# Reading a nanobody's interface with a phasin

The binder covers a helical surface of a phasin family protein from an unclassified Bradyrhizobium, where charged and polar side chains mingle with hydrophobic ones.

Target sequence: MAESKSSIQIPEQVKEMVEKAIEQAEQGVYRLIEAADKLASVVPNPTTDFSKKLLSMGAQNMNAAFDHARNLLRCSDLQEAANLQAQFLNAQFETASRQLKELYDTPGSDVETSKKSIEIK

Starting nanobody: DVQLQASGGGSVQAGGSLRLSCVASQNISDFFEVGWYRQVPGSQRERVALIYRDSIDYAGSVEGRFTISRDNAKNSIYLQMNNLKPEDSAVYYCRAIVGGIYWGQGTQVTVSS

This is the structural model for those sequences.
């Protein structure tokens, strides 16, 4: 009983191509995030802590997404892929909830605070 | 262009401690992100602990037991691992983000029950 193996095997060249594409996309995203972080650090303002929290949360979320993509690429079993997807979704729901609470509690994130700051120039 | 040298792995009994070190080939004060990942053979690589500028992010499975830190004067990133469990056995990798993504070579951690 050695017949189903061909339906599971993805050519190594295709995996390498996809892994390289993921790596290039990841580097591009982190270069953008790194540039935004440097800009936020150079120009101090009342929302600097809020902006840095957003960047940190974005980096955490992108990191999780790229790791998930790599993990799915390396799966050869549909059950393993389904388990990884469920774990990822559960982790992302918990992360999103924590991130929203953190943003809501951050003084510079309050929309009314931002509106009050804008009305006087 | 950035080289990362990880060390400090070894064998230890459950409940024991290890400290991993990662030395960078250049000044780490400008690094956007540094951290540790681990991979068990046959499983996916997972995040352990990241330093993102002034923020630290731990995986839930290691929070309270592991402490990540850095020493900019020595261009080093550390992972203090306490109360080790057999589940922590893995190859540990350091990673940095500074104008690109760079990985160190792995160091093996083995925790015996």
């Amino acid at each position: 009983m050695a017949e189903s193996k061909s339906s599971i095997q993805i050519p190594e060249q295709v995996k390498e191509m996809v892994e390289k594409a993921i790596e290039q996309a990841e580097q591009g995203v982190y270069r953008l995030i790194e540039a935004a972080d440097k800009l936020a650090s150079v120009v101090p303002n009342p929302t600097t802590d809020f902006s840095k929290k957003l960047l940190s949360m974005g980096a955490q979320n992108m990191n999780a997404a790229f790791d998930h993509a790599r993990n799915l690429l390396r799966c050869s079993d549909l059950q393993e892929a389904a388990n990884l997807q469920a774990q990822f979704l559960n982790a992302q729901f918990e992360t999103a909830s924590r991130q929203l609470k953190e943003l809501y509690d951050t003084p510079g994130s309050d929309v009314e605070t931002s509106k009050k700051s804008i009305e006087i120039k | 262009d950035v080289q990362l040298q990880a060390s400090g792995g070894g064998s230890v009994q459950a409940g024991g401690s290890l400290r991993l070190s990662c030395v960078a080939s250049q000044n780490i004060s400008d690094f956007f992100e540094v951290g540790w990942y681990r991979q068990v053979p046959g499983s996916q690589r997972e995040r352990v602990a990241l330093i993102y500028r002034d923020s630290i992010d731990y995986a839930g499975s290691v929070e309270g037991r592991f402490t990540i830190s850095r020493d900019n004067a020595k261009n080093s990133i550390y992972l203090q691992m306490n109360n080790l469990k057999p589940e922590d056995s893995a190859v540990y990798y350091c990673r940095a983000i500074v104008g690109g993504i760079y990985w160190g070579q792995g160091t093996q951690v083995t925790v015996s029950s």

Numbering is sequential along each chain, and all mutations are in the binder. Every structure and outcome here is a model's prediction, untested by experiment. Each mutant is made from, and compared with, the best design so far: the incumbent.

## CDR1 and the neighbouring loops

What does D30N/R95V do? The mutant is predicted to bind more weakly. Binder D30 in CDR1 has no steady contact, whereas R95 in CDR3 hydrogen-bonds to target N63, which a valine side chain cannot do. That loss is a plausible cause, but no reliable pose emerges to confirm it.

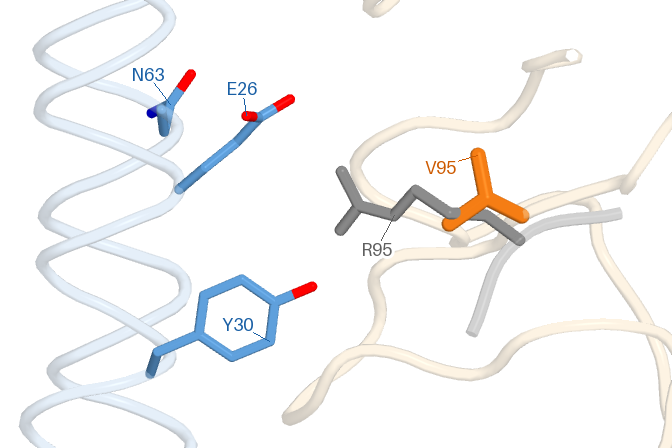
R95V near target E26, Y30 and N63, with the old side chain gray, the new one orange and target residues blue. Dashes in these pictures mark polar contacts in a single prediction; a bond that most other predictions lack is treated as absent in the text.

How does D30Q/Y52G fare? It is expected to reduce affinity, and its placement is uncertain. Binder Y52 in CDR2 rests against target S56 and A59. Glycine removes that ring and loosens the backbone, which probably matters more than the change at position 30.

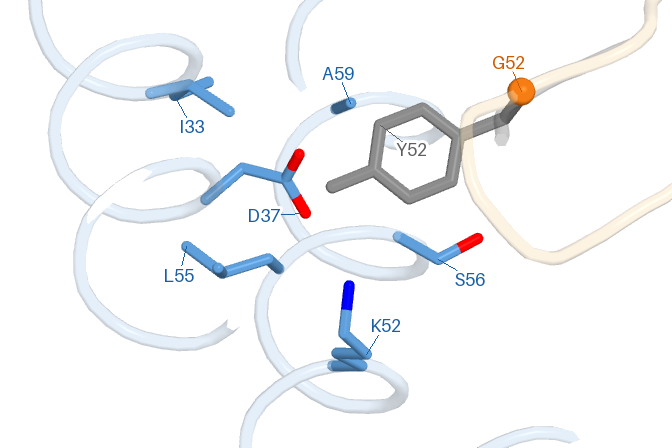
Y52G, laid onto the earlier pose, near target L55, S56 and A59.

What follows from F32Y/E33Q in CDR1? The pair is predicted to improve binding and becomes the incumbent. Tyrosine keeps the phenylalanine's packing against target I33, E34, D37 and A59. Binder Q33 only grazes target N63, so the contacts explain little, though shedding a negative charge near an acidic surface may help.

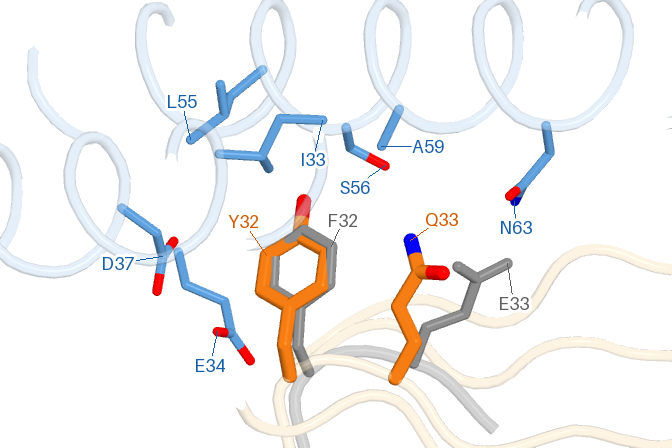
F32Y/E33Q near target I33, E34, D37, A59 and N63.

What about R95F/G100Q in CDR3? This mutant is much less likely to bind, by the model, and finds no convincing pose. In the incumbent, binder R95 forms a salt bridge with target E26 as well as its bond to N63, and phenylalanine can supply neither. Binder G100 only brushes target Q27, and its replacement cannot be judged separately.

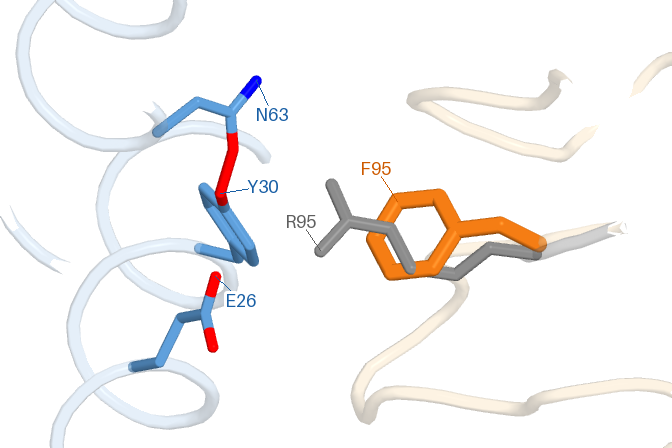
R95F, laid onto the earlier pose, near target E26, Y30 and N63.

## CDR3, from base to tip

What is the effect of I97L/G100P? It is predicted to impair binding. Binder L97 still lies against target Y30 and P100 skims target Q27, but the pose shifts. Binder Q33 gains packing and a hydrogen bond with target Y30, and framework R47 pairs with target D67. Meanwhile binder Y32 leaves target I33, D37 and A59, a loss that apparently outweighs those gains.

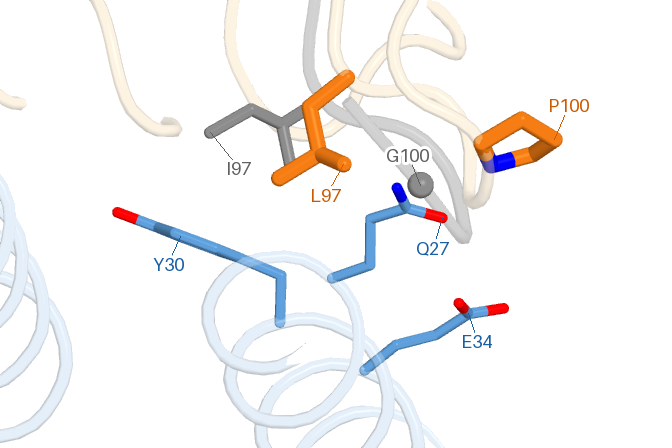
I97L/G100P near target Q27, Y30 and E34.

How does I97Y/V98L compare? It is predicted to destabilize the complex greatly, leaving no dependable pose. Binder I97 sits against target Y30, while V98 hardly reaches target E34. A tyrosine may be too bulky beside the target's ring, although the leucine could also contribute.

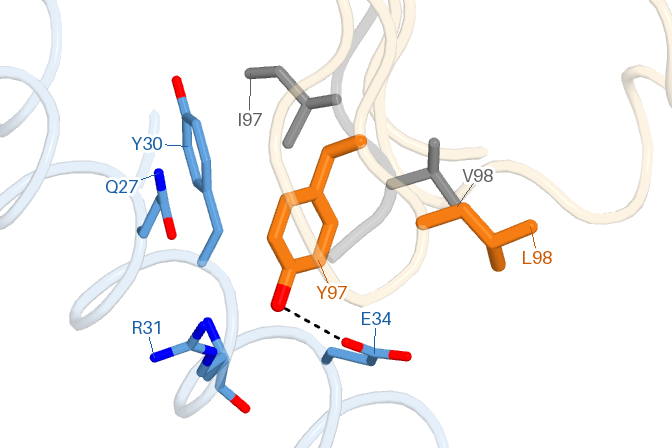
I97Y/V98L near target Q27, Y30, R31 and E34.

What happens with S55V/R95Y? The mutant is predicted to bind far more weakly and cannot be placed with confidence. Binder S55 in CDR2 has only a glancing contact with target S56. Tyrosine at 95 can hydrogen-bond but lacks the positive charge that complements target E26, making it the likelier culprit.

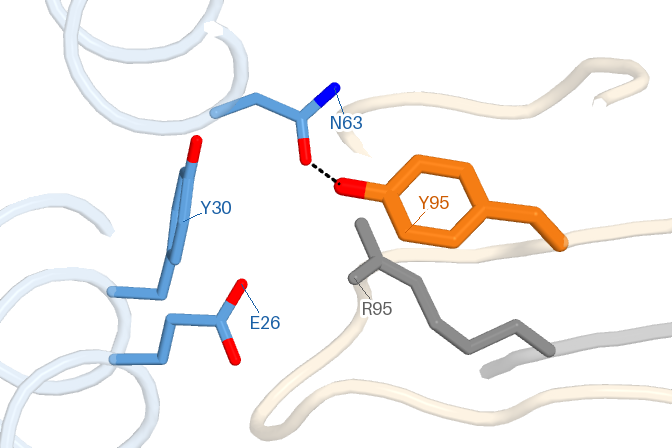
R95Y near target E26, Y30 and N63.

And Y32N/R95Y? A large reduction in affinity is expected, again without a trustworthy pose. Besides removing binder R95's charge, this mutant replaces the ring spanning target I33, E34, D37 and A59 with a small polar group. Either change could be damaging.

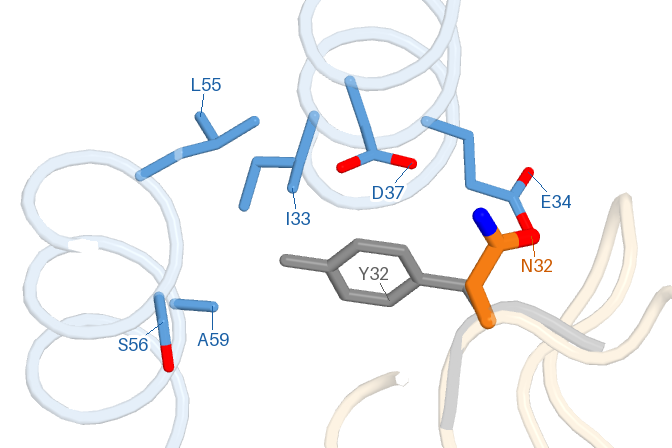
Y32N, laid onto the earlier pose, near target I33, E34, D37 and A59.

## CDR2 and the tip of CDR3

What does S55L/V98R bring? It is predicted to bind much more tightly and takes over as incumbent. Binder L55 packs against target S56 and Q60, covering surface that serine scarcely reached. Binder Y32 gains hydrogen bonds to the backbone of target L55 and S56, and framework Q44 meets target R74. Binder R98, like the valine before it, only grazes target E34, so leucine offers the clearer explanation, though it is not tested alone.

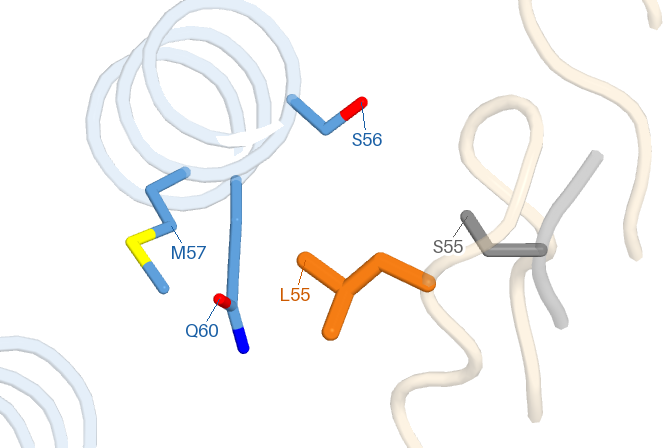
S55L near target S56, M57 and Q60.

Where does D57S/R98K lead? It is predicted to impair binding severely. Binder D57 in CDR2 hydrogen-bonds to and packs against target Q60, which the shorter serine barely reaches. Binder L55 also loses target Q60, and G99 loses a backbone bond to target R31. Lysine keeps the charge and faint contact of binder R98, so the disruption around target Q60 seems the likelier cause.

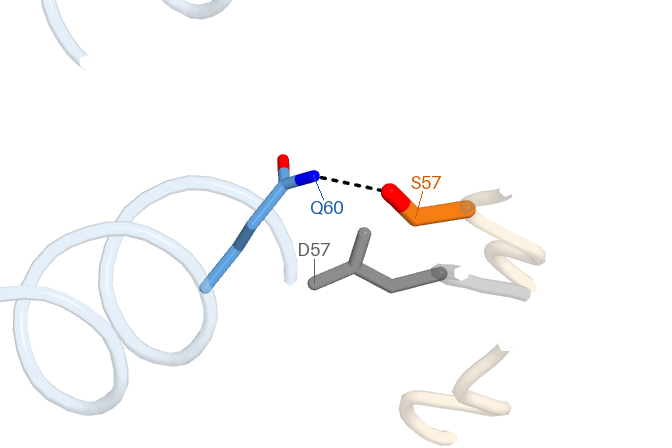
D57S beside target Q60.

How does Y32F/G100E turn out? It is expected to enhance affinity, and both mutations are carried forward. Binder F32 gives up the hydroxyl's hydrogen bonds but keeps the ring's packing, now including target S56. Binder E100 packs against target Q27 and forms a salt bridge with target R31, while the backbone of binder I101 bonds to that same Q27. These CDR3 contacts probably account for the gain.

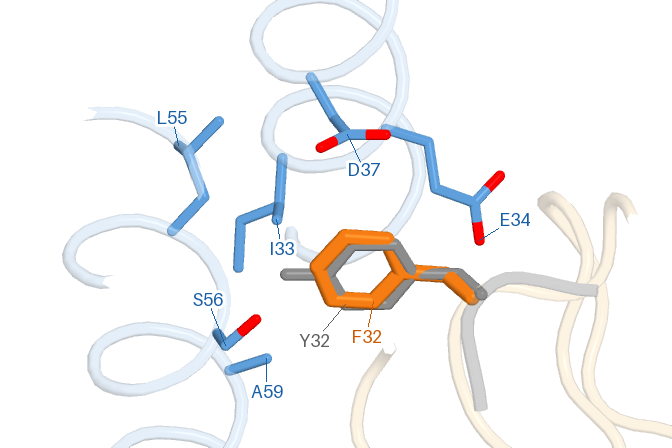
Y32F near target I33, E34, D37, S56 and A59.

## Around target Y30 and I33

What comes of Q33I/I97V? The pair is predicted to stabilize the complex and becomes the incumbent. Both binder positions pack against target Y30 before and after, so the contacts do not explain the gain. Isoleucine may offer the ring a better hydrophobic partner, and the smaller valine may ease the fit.

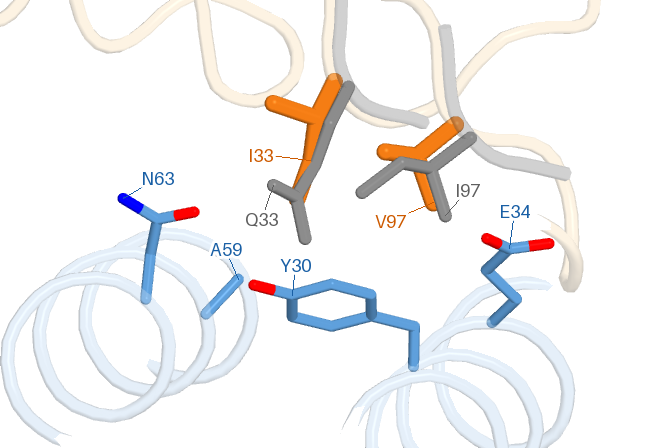
Q33I/I97V near target Y30, E34, A59 and N63.

What if I33E/V97I restores both starting residues? The mutant is far less likely to bind, by the model. Binder I97 still meets target Y30, but E33 only brushes target Y30 and N63, and binder I101 loses its backbone bond to target Q27. Glutamate plausibly suits this spot poorly, replacing hydrophobic packing with a charge near target E34.

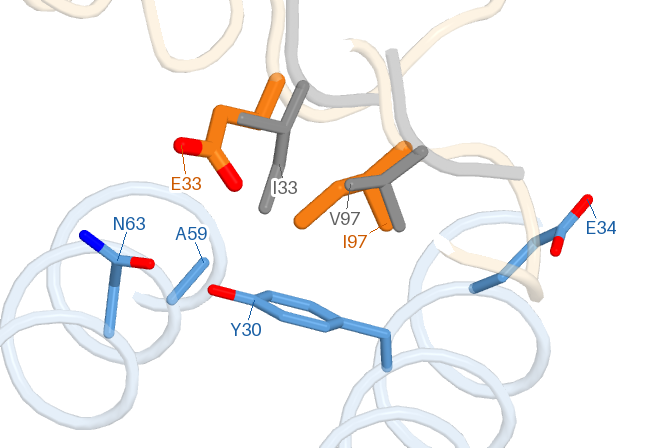
I33E/V97I near target Y30, E34, A59 and N63.

How does F32T/L55P perform? It is predicted to bind much more weakly. Binder F32's broad packing shrinks to threonine's light contact with target I33, E34 and A59. Binder L55 lies across target S56, M57 and Q60, a patch that proline merely skims. Binder E100 also stops packing on target Q27, and framework E63 loses its salt bridge with target R98. Both new side chains seem too small for their sites.

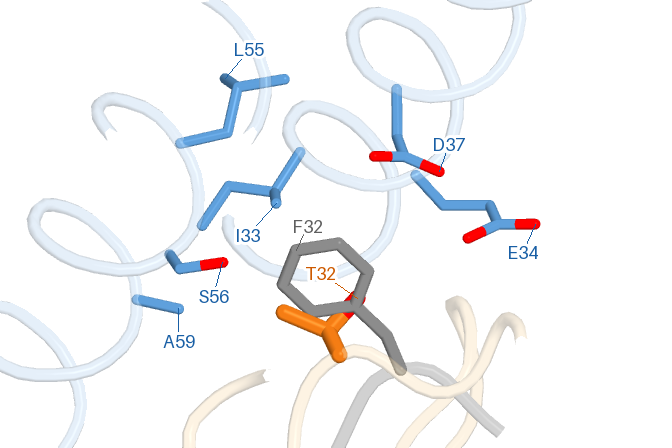
F32T near target I33, E34, D37, S56 and A59.

## The CDR2 patch and the CDR3 backbone

What results from Y52P/L55N? It is predicted to destabilize the complex sharply, and no credible pose remains. In the incumbent, binder Y52 packs along target S56, A59, Q60 and N63, hydrogen-bonding to N63 and, through a backbone bond, to S56. Proline lacks both the aromatic ring and the hydroxyl, and asparagine probably replaces binder L55's hydrophobic surface poorly.

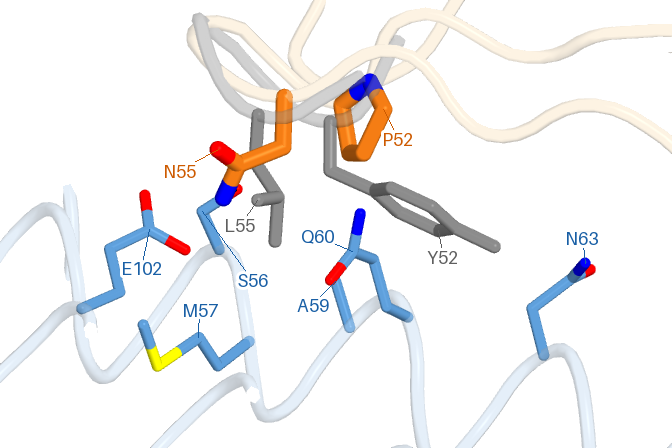
Y52P/L55N near target S56, M57, A59, Q60 and N63.

How about Y52Q/D57P? Affinity is expected to fall steeply. Binder Q52 keeps a hydrogen bond to target N63 but none of tyrosine's packing, and P57 loses hold of target Q60. Framework Y37 parts from target N63 and D67, although binder R47 gains a salt bridge with that aspartate. Hydrogen bonding at 52 appears insufficient here.

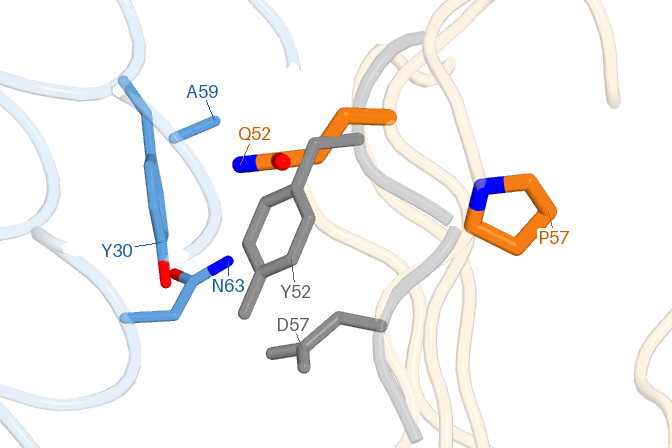
Y52Q/D57P near target Y30, A59 and N63, with the old binder laid onto the new pose.

What does V97I/G99S do? It is predicted to impair binding greatly. Binder I97 retains the packing on target Y30, and S99 keeps glycine's backbone bond to target E34. Elsewhere, binder F32, E63 and E100 lose contacts with target E34, R98 and Q27, respectively. The added bulk may nudge CDR3 out of place, but neither mutation is isolated.

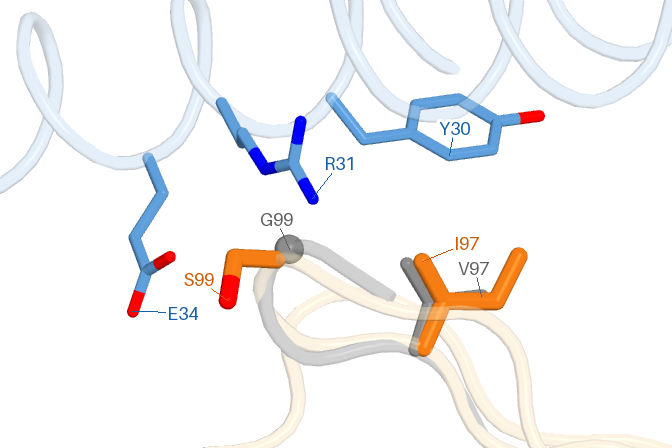
V97I/G99S near target Y30, R31 and E34.

## What this target wants

The best design is the incumbent reached with Q33I/I97V. It differs from the start by E33I/S55L/I97V/V98R/G100E and is predicted to bind far more tightly, with a confidently modelled interface.

Final nanobody: DVQLQASGGGSVQAGGSLRLSCVASQNISDFFIVGWYRQVPGSQRERVALIYRDLIDYAGSVEGRFTISRDNAKNSIYLQMNNLKPEDSAVYYCRAVRGEIYWGQGTQVTVSS

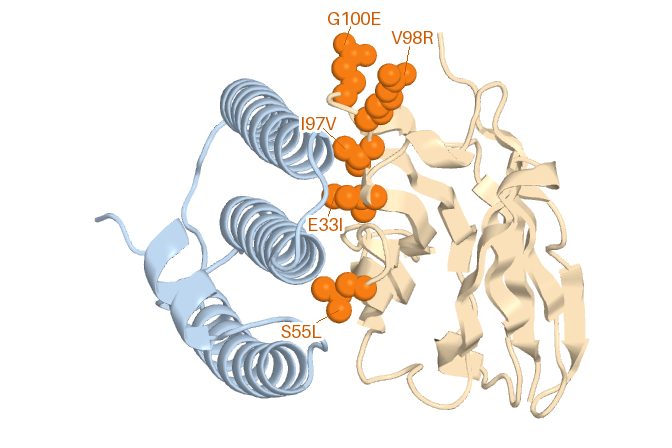
The final complex, with the target pale blue, the binder pale orange and side chains that differ from the start as orange spheres.

The predictions favor an aromatic ring at binder position 32, across target I33, E34, D37 and A59, and compact hydrophobic residues at 33 and 97, against target Y30. Along target S56 to N63, they favor binder Y52 for packing and hydrogen bonding, L55 for hydrophobic cover and D57 to hold target Q60.

Complementary charges complete the modelled interface: binder R95 with target E26, E100 with target R31, and the unvaried R53 with target D37. Binder R98 is retained, though its role is unclear.

The predictions argue against replacing binder R95 or Y52, shrinking 32 or 55, placing an acid at 33, enlarging 97 or 99, and putting proline into these loops. Because the mutations come in pairs, each single-position preference remains an inference.